Researcher: The target is a glycosyl transferase family 1 domain-containing protein: MLEDLSSKDFADESDYMLAVGPLIPLKNVDGMIQAASKVPSARLVVVGDGQEKIRLEEQAETLGVPLNIKGNSHSEEELAQLYSQCKLLIHLSLYEPFGLTPVEAGLFGKPSIVTNHGGPPEIVVDGETGFIVAPRDYSSIARRMKELLSNPELRHEMGRKARKRVLENFTLERSAKRLLAEVQG

The starting minibinder is: MTLEELKELFFKLYKENKDKSIQQYIDAGFSEKEAKEAYEYTIREAESMPNPDKMLIMTLFLIKRLKQ

Computed backbone of the complex, before any changes:
């Protein structure tokens, strides 16, 4: 479904970083805001809801970080538009056994800055399709945000590599083959 | 495998290993309340998952974690 939409011609890239997930402390959106406060051009859009919403909005206001929390009610086409128009995806969970949003971002040709924990490091190739960071290393996170936001050539090249990797490694056909191997071997 | 078959496999494995999953969050420094919330969030995410590719990847990651 999102894979089909990733080939459609959506509106031009906009001026924000995207995060998708629940607003709970584990997802470390407050860490994203903290790092973004060191990057004058940074804007953050979050698709999600949860207990941290008001606190995150207050933090962003205090630190002068543009933040837009869009909630959970989105059609697949609305979500595809958000992926298509973002400059990059941020996924900085403190503990993340799954973490599939980098697959979705890759389908839309977007690089990701991801936690060094769990699933995301299996999806992202550090320095090629995005960056793998320690989720509480705010200066490193800010440096990677700044690098990707200020360099469209690098960002688009990494995004293109991200799409290639996802299409080659994380499609239904490839994943079914790997599941069969894991069950048998 | 159909989306429904993948969900059945995921839920079977994930629910059979509920205590392990919750304990892993606790070992990482999260409260029992936070760990239970994270577990339930994953259940809801899988229940509402419309995309068989993503459901398959979730199931692969789960199996890989259970083998560790």
């Amino acid at each position: 479904m999102l894979e089909d939409l990733s080939s459609k011609d959506f509106a031009d890239e906009s001026d924000y970083m995207l995060a998708v997930g629940p607003l709970i402390p584990l997802k470390n959106v407050d860490g994203m805001i903290q790092a973004a406060s060191k990057v004058p051009s940074a804007r953050l859009v979050v698709v999600g809801d949860g207990q941290e919403k008001i606190r995150l909005e207050e933090q962003a206001e205090t630190l002068g970080v543009p933040l837009n929390i869009k909630g959970n009610s989105h059609s697949e086409e609305e979500l595809a538009q958000l992926y298509s128009q973002c400059k990059l995806l941020i996924h900085l969970s403190l503990y993340e056994p799954f973490g599939l949003t980098p697959v979705e971002a890759g389908l839309f040709g977007k690089p990701s800055i991801v936690t060094n924990h769990g699933g995301p490091p299996e999806i992202v190739v550090d320095g090629e399709t995005g960056f793998i960071v320690a989720p509480r290393d705010y200066s490193s996170i800010a440096r990677r945000m700044k690098e990707l936001l200020s360099n469209p050539e690098l960002r688009h090249e990494m995004g293109r590599k991200a799409r290639k990797r996802v299409l080659e490694n994380f499609t239904l056909e490839r994943s079914a083959k790997r599941l069969l191997a894991e069950v048998q071997g | 495998m159909t989306l429904e078959e993948l969900k059945e496999l995921f839920f079977k494995l994930y629910k059979e290993n509920k205590d392990k999953s919750i304990q892993q969050y606790i070992d990482a420094g999260f409260s029992e309340k936070e760990a239970k919330e994270a577990y339930e969030y994953t259940i809801r995410e899988a229940e509402s998952m419309p995309n068989p590719d993503k459901m398959l990847i979730m199931t692969l990651f789960l199996i890989k974690r259970l083998k560790q």

Modeller: All structures and binding effects described here are computed predictions, not laboratory measurements.

Researcher: What happens on changing the binder's leucine 56 to tyrosine?

Modeller: Leu56, in helix 3, lies against the target's Leu172, Ser175, Ala176 and Leu179. The change is expected to enhance affinity, so this mutant becomes the incumbent, the design to build on. Tyrosine keeps the same partners, and its broader ring may cover them more fully.

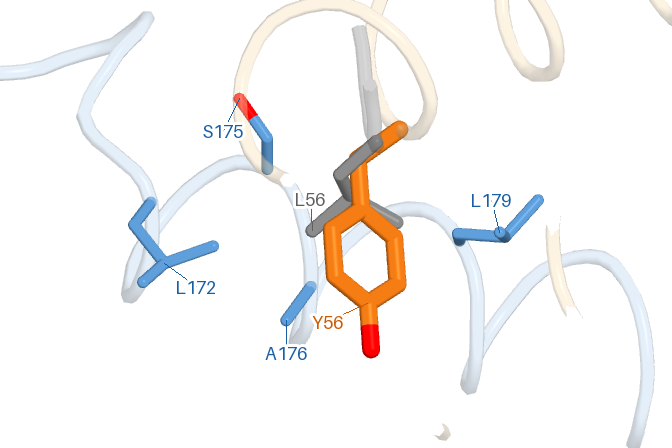
Leucine 56 (gray) to tyrosine (orange), with target Leu172, Ser175, Ala176 and Leu179 in blue. Only one of the repeated predictions is pictured each time, with dashes for its possible hydrogen bonds; a bond that most other predictions lack is treated as absent in the text.

Researcher: And methionine 1 to tyrosine with leucine 60 to tyrosine?

Modeller: The binder's Met1 grazes target Leu179, while Leu60 meets target Ser175, Arg178, Leu179 and Glu182. Predicted binding is essentially unchanged, and the incumbent stays. Tyr1 only brushes target Leu180 and Tyr60 loses Ser175, so the extra bulk seems to add little.

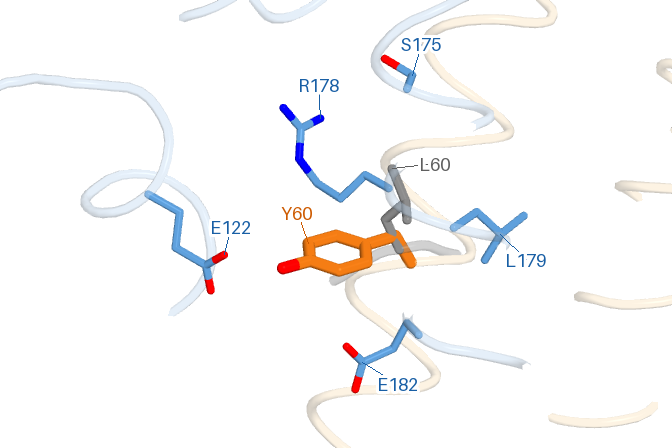
Leucine 60 to tyrosine, near target Ser175, Arg178, Leu179 and Glu182.

Researcher: What about phenylalanine 61 to arginine?

Modeller: Phe61, in helix 3, nestles among the target's Phe98, Leu100, Gly119, Glu122 and Ile123. Predicted binding is weaker, and the change is dropped. Arginine forms a salt bridge with Glu122 and hydrogen bonds to the Phe98 and Gly119 backbones, but leaves Leu100 and Ile123. Binder Lys64 also loses its bridge to Glu122, so in this setting the losses may outweigh the gains.

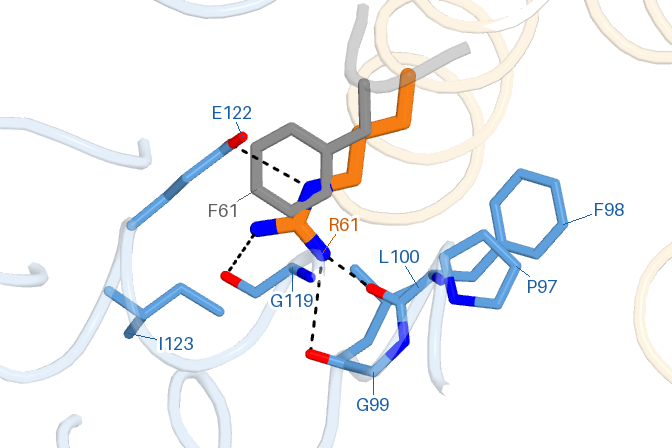
Phenylalanine 61 to arginine, among target Phe98, Leu100, Gly119, Glu122 and Ile123.

Researcher: Methionine 58 to threonine, together with phenylalanine 61 to histidine?

Modeller: Met58 shares the target's Phe98 and Leu100 with Phe61. The pair is predicted to be damaging and is set aside. His61 hydrogen-bonds to the Phe98 backbone, but neither new residue reaches Leu100. Poorer hydrophobic cover is a plausible cause, though neither change can be blamed alone.

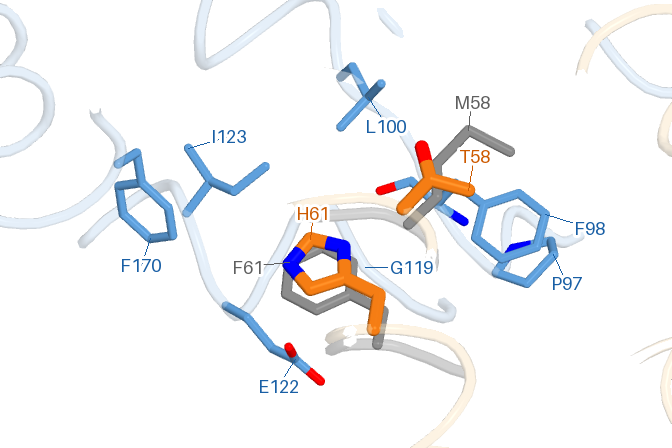
Methionine 58 to threonine and phenylalanine 61 to histidine, beside target Phe98 and Leu100.

Researcher: How does phenylalanine 30 to valine fare?

Modeller: This loop residue rests on the target's Leu26, Leu94 and Tyr95. Predicted binding is stronger, making this the incumbent. Valine retains only Leu26, but binder Gln24 now meets Tyr95 and binder Tyr25 meets Leu26. Perhaps the smaller side chain lets its neighbours settle closer.

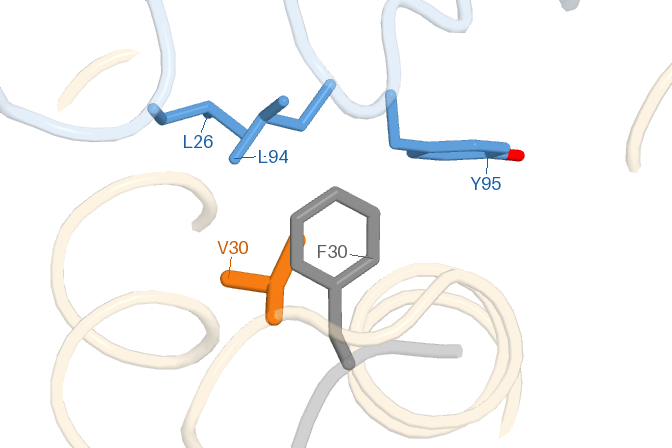
Phenylalanine 30 to valine, by target Leu26, Leu94 and Tyr95.

Researcher: And glutamate 34 to tyrosine with phenylalanine 61 to methionine?

Modeller: Glu34, in helix 2, skims target Pro25 and Leu26, while Phe61 occupies the patch around target Phe98. This mutant is expected to reduce affinity and is discarded. Met61 keeps the ring's partners except target Glu122. Tyr34 reaches target Tyr95, but the newly gained Gln24 and Tyr25 contacts vanish. Either change could be responsible.

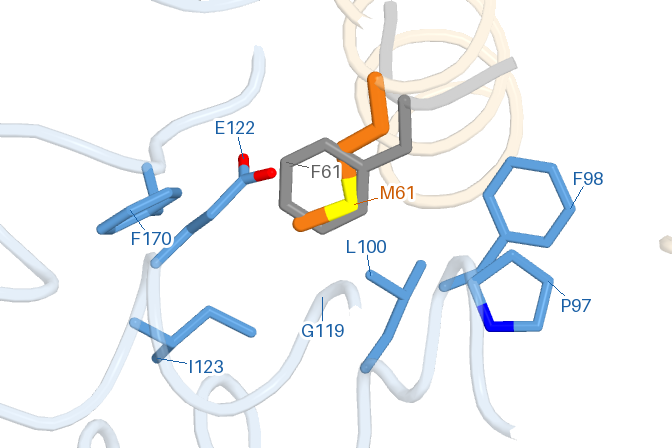
Phenylalanine 61 to methionine, among target Phe98, Leu100, Gly119 and Ile123.

Researcher: What does arginine 65 to lysine do?

Modeller: Arg65, in helix 3, hydrogen-bonds to the target's Pro97 backbone, touches its Gly118 and pairs with its Glu122. Lysine is predicted to be tolerated, but is not adopted. It hardly reaches target Tyr95 and Pro97, though new contacts from binder Lys64 and Lys67 to target Glu182 may compensate.

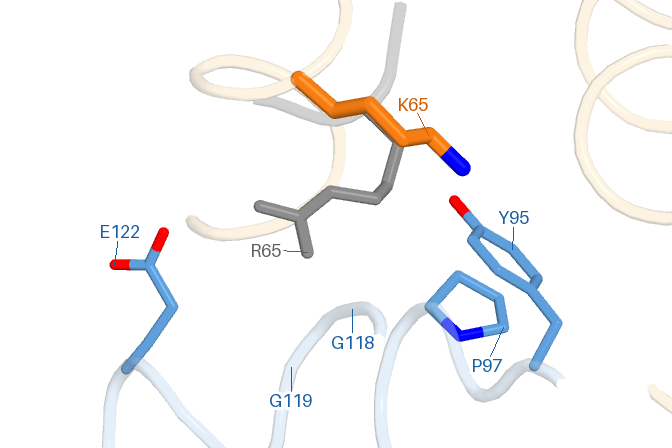
Arginine 65 to lysine, near target Tyr95, Pro97, Gly118 and Glu122.

Researcher: Valine 30 to proline, combined with phenylalanine 61 to arginine?

Modeller: Val30 leans on target Leu26, and Phe61 still spans the target's Phe98 patch. Predicted binding is about the same, so the incumbent holds. Pro30 adds target Leu94, while Arg61 keeps Phe98 and forms a salt bridge to target Glu122. The changes might both be neutral, or might cancel.

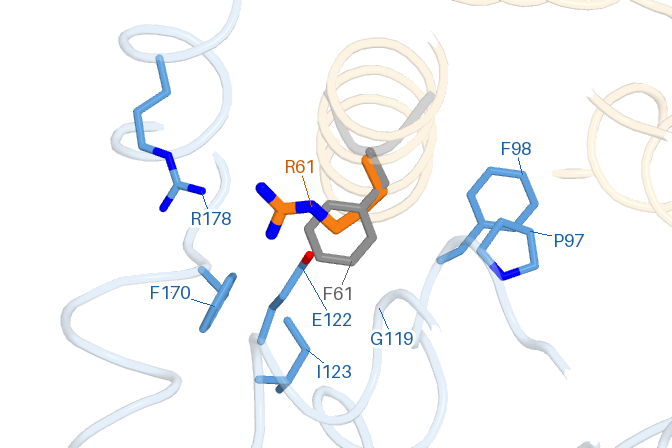
Phenylalanine 61 to arginine, with target Phe98, Gly119 and Glu122.

Researcher: What about arginine 65 to glutamate?

Modeller: This reverses the charge that pairs with target Glu122, beside its Pro97 and Gly118. Predicted binding barely moves, and Arg65 stays. Glutamate hydrogen-bonds to target Tyr95 instead, and the backbone of binder Ala28 bonds to target Arg136. The original salt bridge appears dispensable.

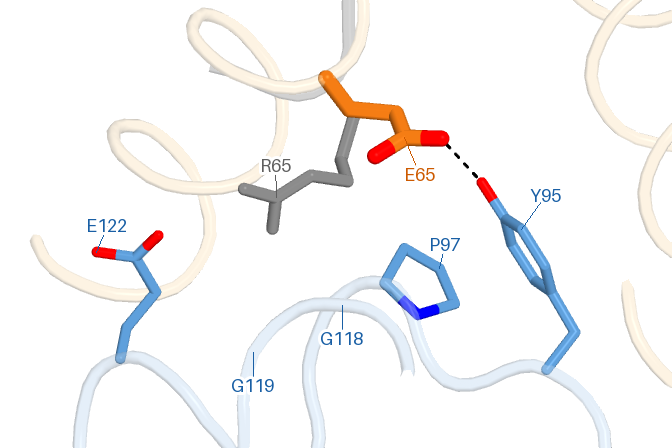
Arginine 65 to glutamate, near target Tyr95, Pro97 and Glu122.

Researcher: And isoleucine 57 to tyrosine with leucine 62 to lysine?

Modeller: In helix 3, Ile57 contacts target Leu100 and Phe170, and Leu62 contacts target Phe98. Predicted binding is greatly reduced, so neither is kept. Tyr57 adds target Val103, while Lys62 scarcely touches Phe98. Crowding at 57 or a charge beside hydrophobic surface could be costly, but their effects cannot be separated.

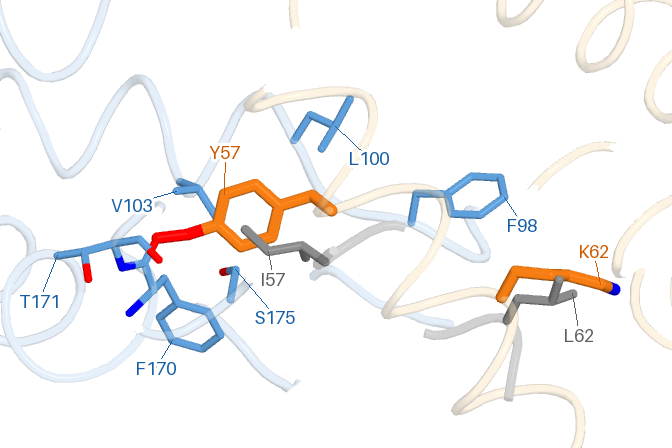
Isoleucine 57 to tyrosine and leucine 62 to lysine, by target Phe98, Leu100, Val103 and Phe170.

Researcher: How about alanine 38 to glutamate?

Modeller: Ala38, in helix 2, just reaches target Leu26. No real shift in affinity is expected, and alanine remains. Glutamate sits against Leu26 and forms a salt bridge to target Lys27, which may only repay the cost of shedding water from the charges.

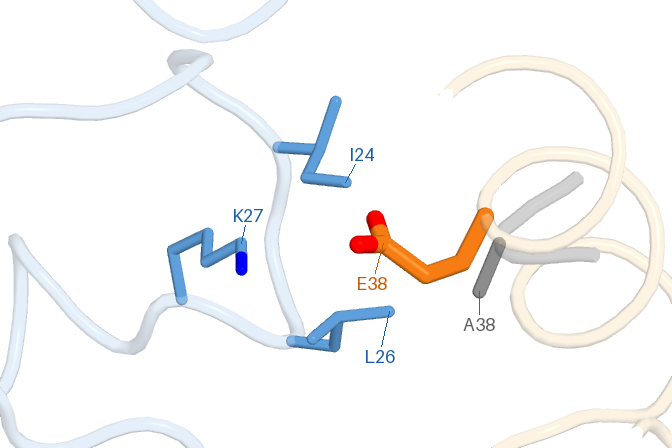
Alanine 38 to glutamate, beside target Leu26 and Lys27.

Researcher: Glutamate 34 to aspartate?

Modeller: Glu34 makes only glancing contact with target Pro25 and Leu26. The change is predicted to be tolerated, without displacing the incumbent. Aspartate keeps the charge and grazes Pro25, so there was probably little to lose.

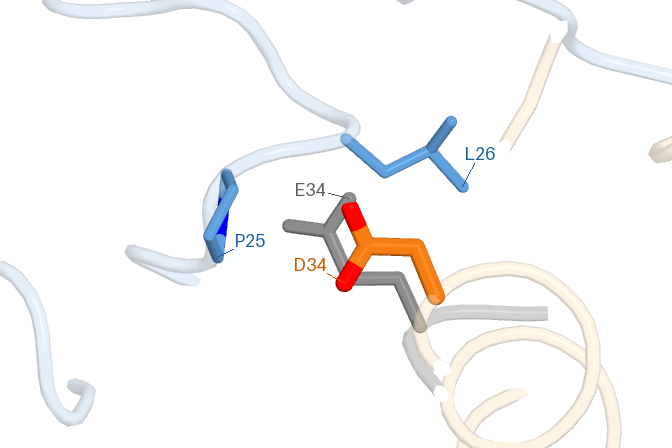
Glutamate 34 to aspartate, beside target Pro25 and Leu26.

Researcher: What about phenylalanine 61 to arginine alone, on the present incumbent?

Modeller: Phe61 still meets target Phe98, Leu100, Gly119, Glu122 and Ile123. This time arginine is predicted to be advantageous, and it is carried forward. It lies on Phe98 and pairs with Glu122, and binder Glu34 gains a hydrogen bond to the target's Leu26 backbone.

The earlier, weaker arginine mutant differs only in having Phe30, and the version with Pro30 was neutral. Lys64 loses no salt bridge here, which may help, but the contacts do not explain how position 30 would exert this influence.

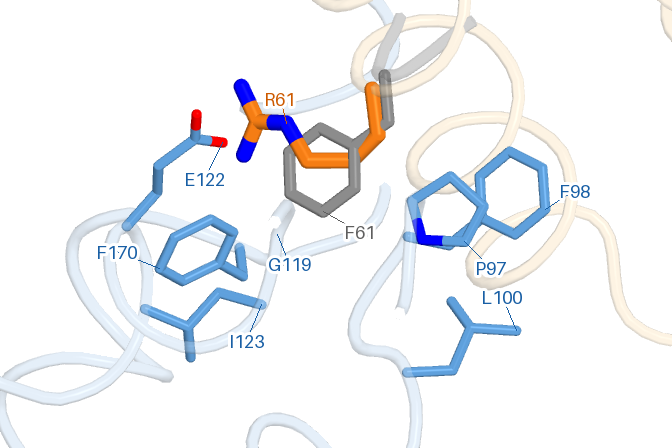
Phenylalanine 61 to arginine, near target Phe98, Leu100 and Glu122.

Researcher: And threonine 42 to asparagine with tyrosine 56 to glutamine?

Modeller: Thr42, in helix 2, touches target Phe98, and Tyr56 covers target Leu172, Ser175, Ala176 and Leu179. Predicted binding is roughly level, so the incumbent stands. Asn42 keeps Phe98. Gln56 trades packing on Leu172 for a hydrogen bond to its backbone, possibly offsetting the lost ring.

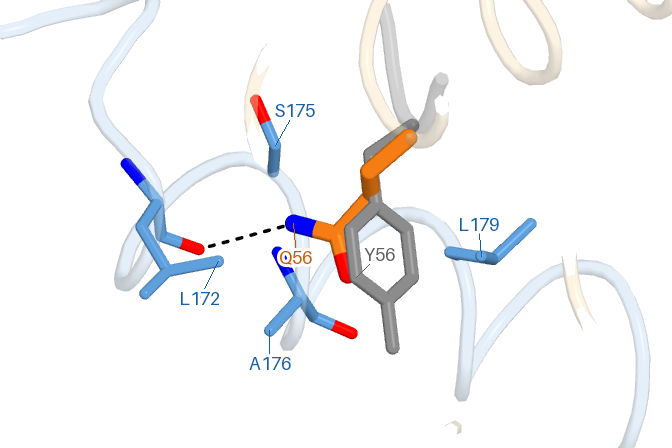
Tyrosine 56 to glutamine, against target Leu172, Ser175, Ala176 and Leu179.

Researcher: Methionine 49 to leucine, with asparagine 51 to histidine?

Modeller: Both lie in a binder loop, where Met49 brushes target Leu100 and Asn51 hydrogen-bonds to target Glu76. Predicted binding is improved, and both join the incumbent. Leu49 has no lasting contact with the target. His51 keeps the Glu76 bond and adds the target's Met1, while binder Pro52 gains target Leu172. That extra packing may explain the gain, though neither change is isolated.

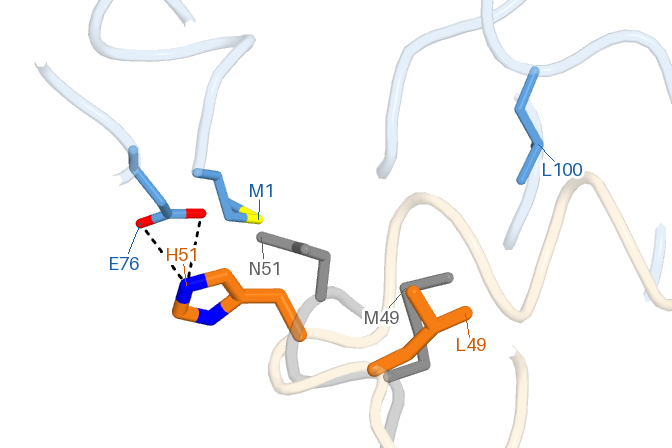
Methionine 49 to leucine and asparagine 51 to histidine, with target Met1, Glu76 and Leu100.

Researcher: Which design comes out best overall?

Modeller: The one carrying Val30, Leu49, His51, Tyr56 and Arg61. Its predicted binding is far stronger than the starting design's, and its interface is modelled with confidence.

Its sequence is: MTLEELKELFFKLYKENKDKSIQQYIDAGVSEKEAKEAYEYTIREAESLPHPDKMYIMTLRLIKRLKQ

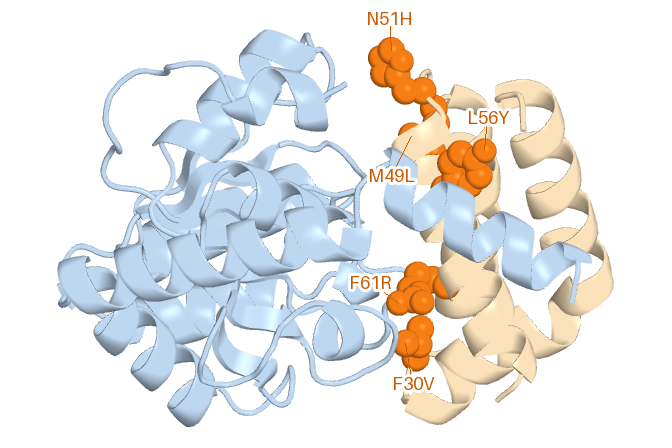
The final complex, with the target pale blue, the binder pale orange and the changed side chains as orange spheres.

Researcher: So what does this target want from a binder?

Modeller: The predictions favor a helix 3 with a hydrophobic centre and positive charges around it. Binder Ile57 and Met58 cover target Leu100, while Tyr56 and Leu60 lie along the target helix bearing Leu179. Tyrosine is preferred to leucine at 56, although glutamine is tolerated in a paired change. Binder Lys54, Lys64 and Lys67 meet target Glu104, Glu122 and Glu182, respectively, though none of these lysines is varied. At 61, arginine can serve both target Phe98 and Glu122, but comes out ahead only alongside Val30.

In the binder's loops, the predictions favor valine over phenylalanine at 30, and leucine 49 together with histidine 51. They disfavor the paired changes Thr58 with His61, Tyr34 with Met61 and especially Tyr57 with Lys62, which suggests caution with bulk or polarity near the target's Phe98 and Leu100. Adding a salt bridge at binder position 38 or removing one at 65 makes little predicted difference, so an extra contact alone is no assurance of a better design.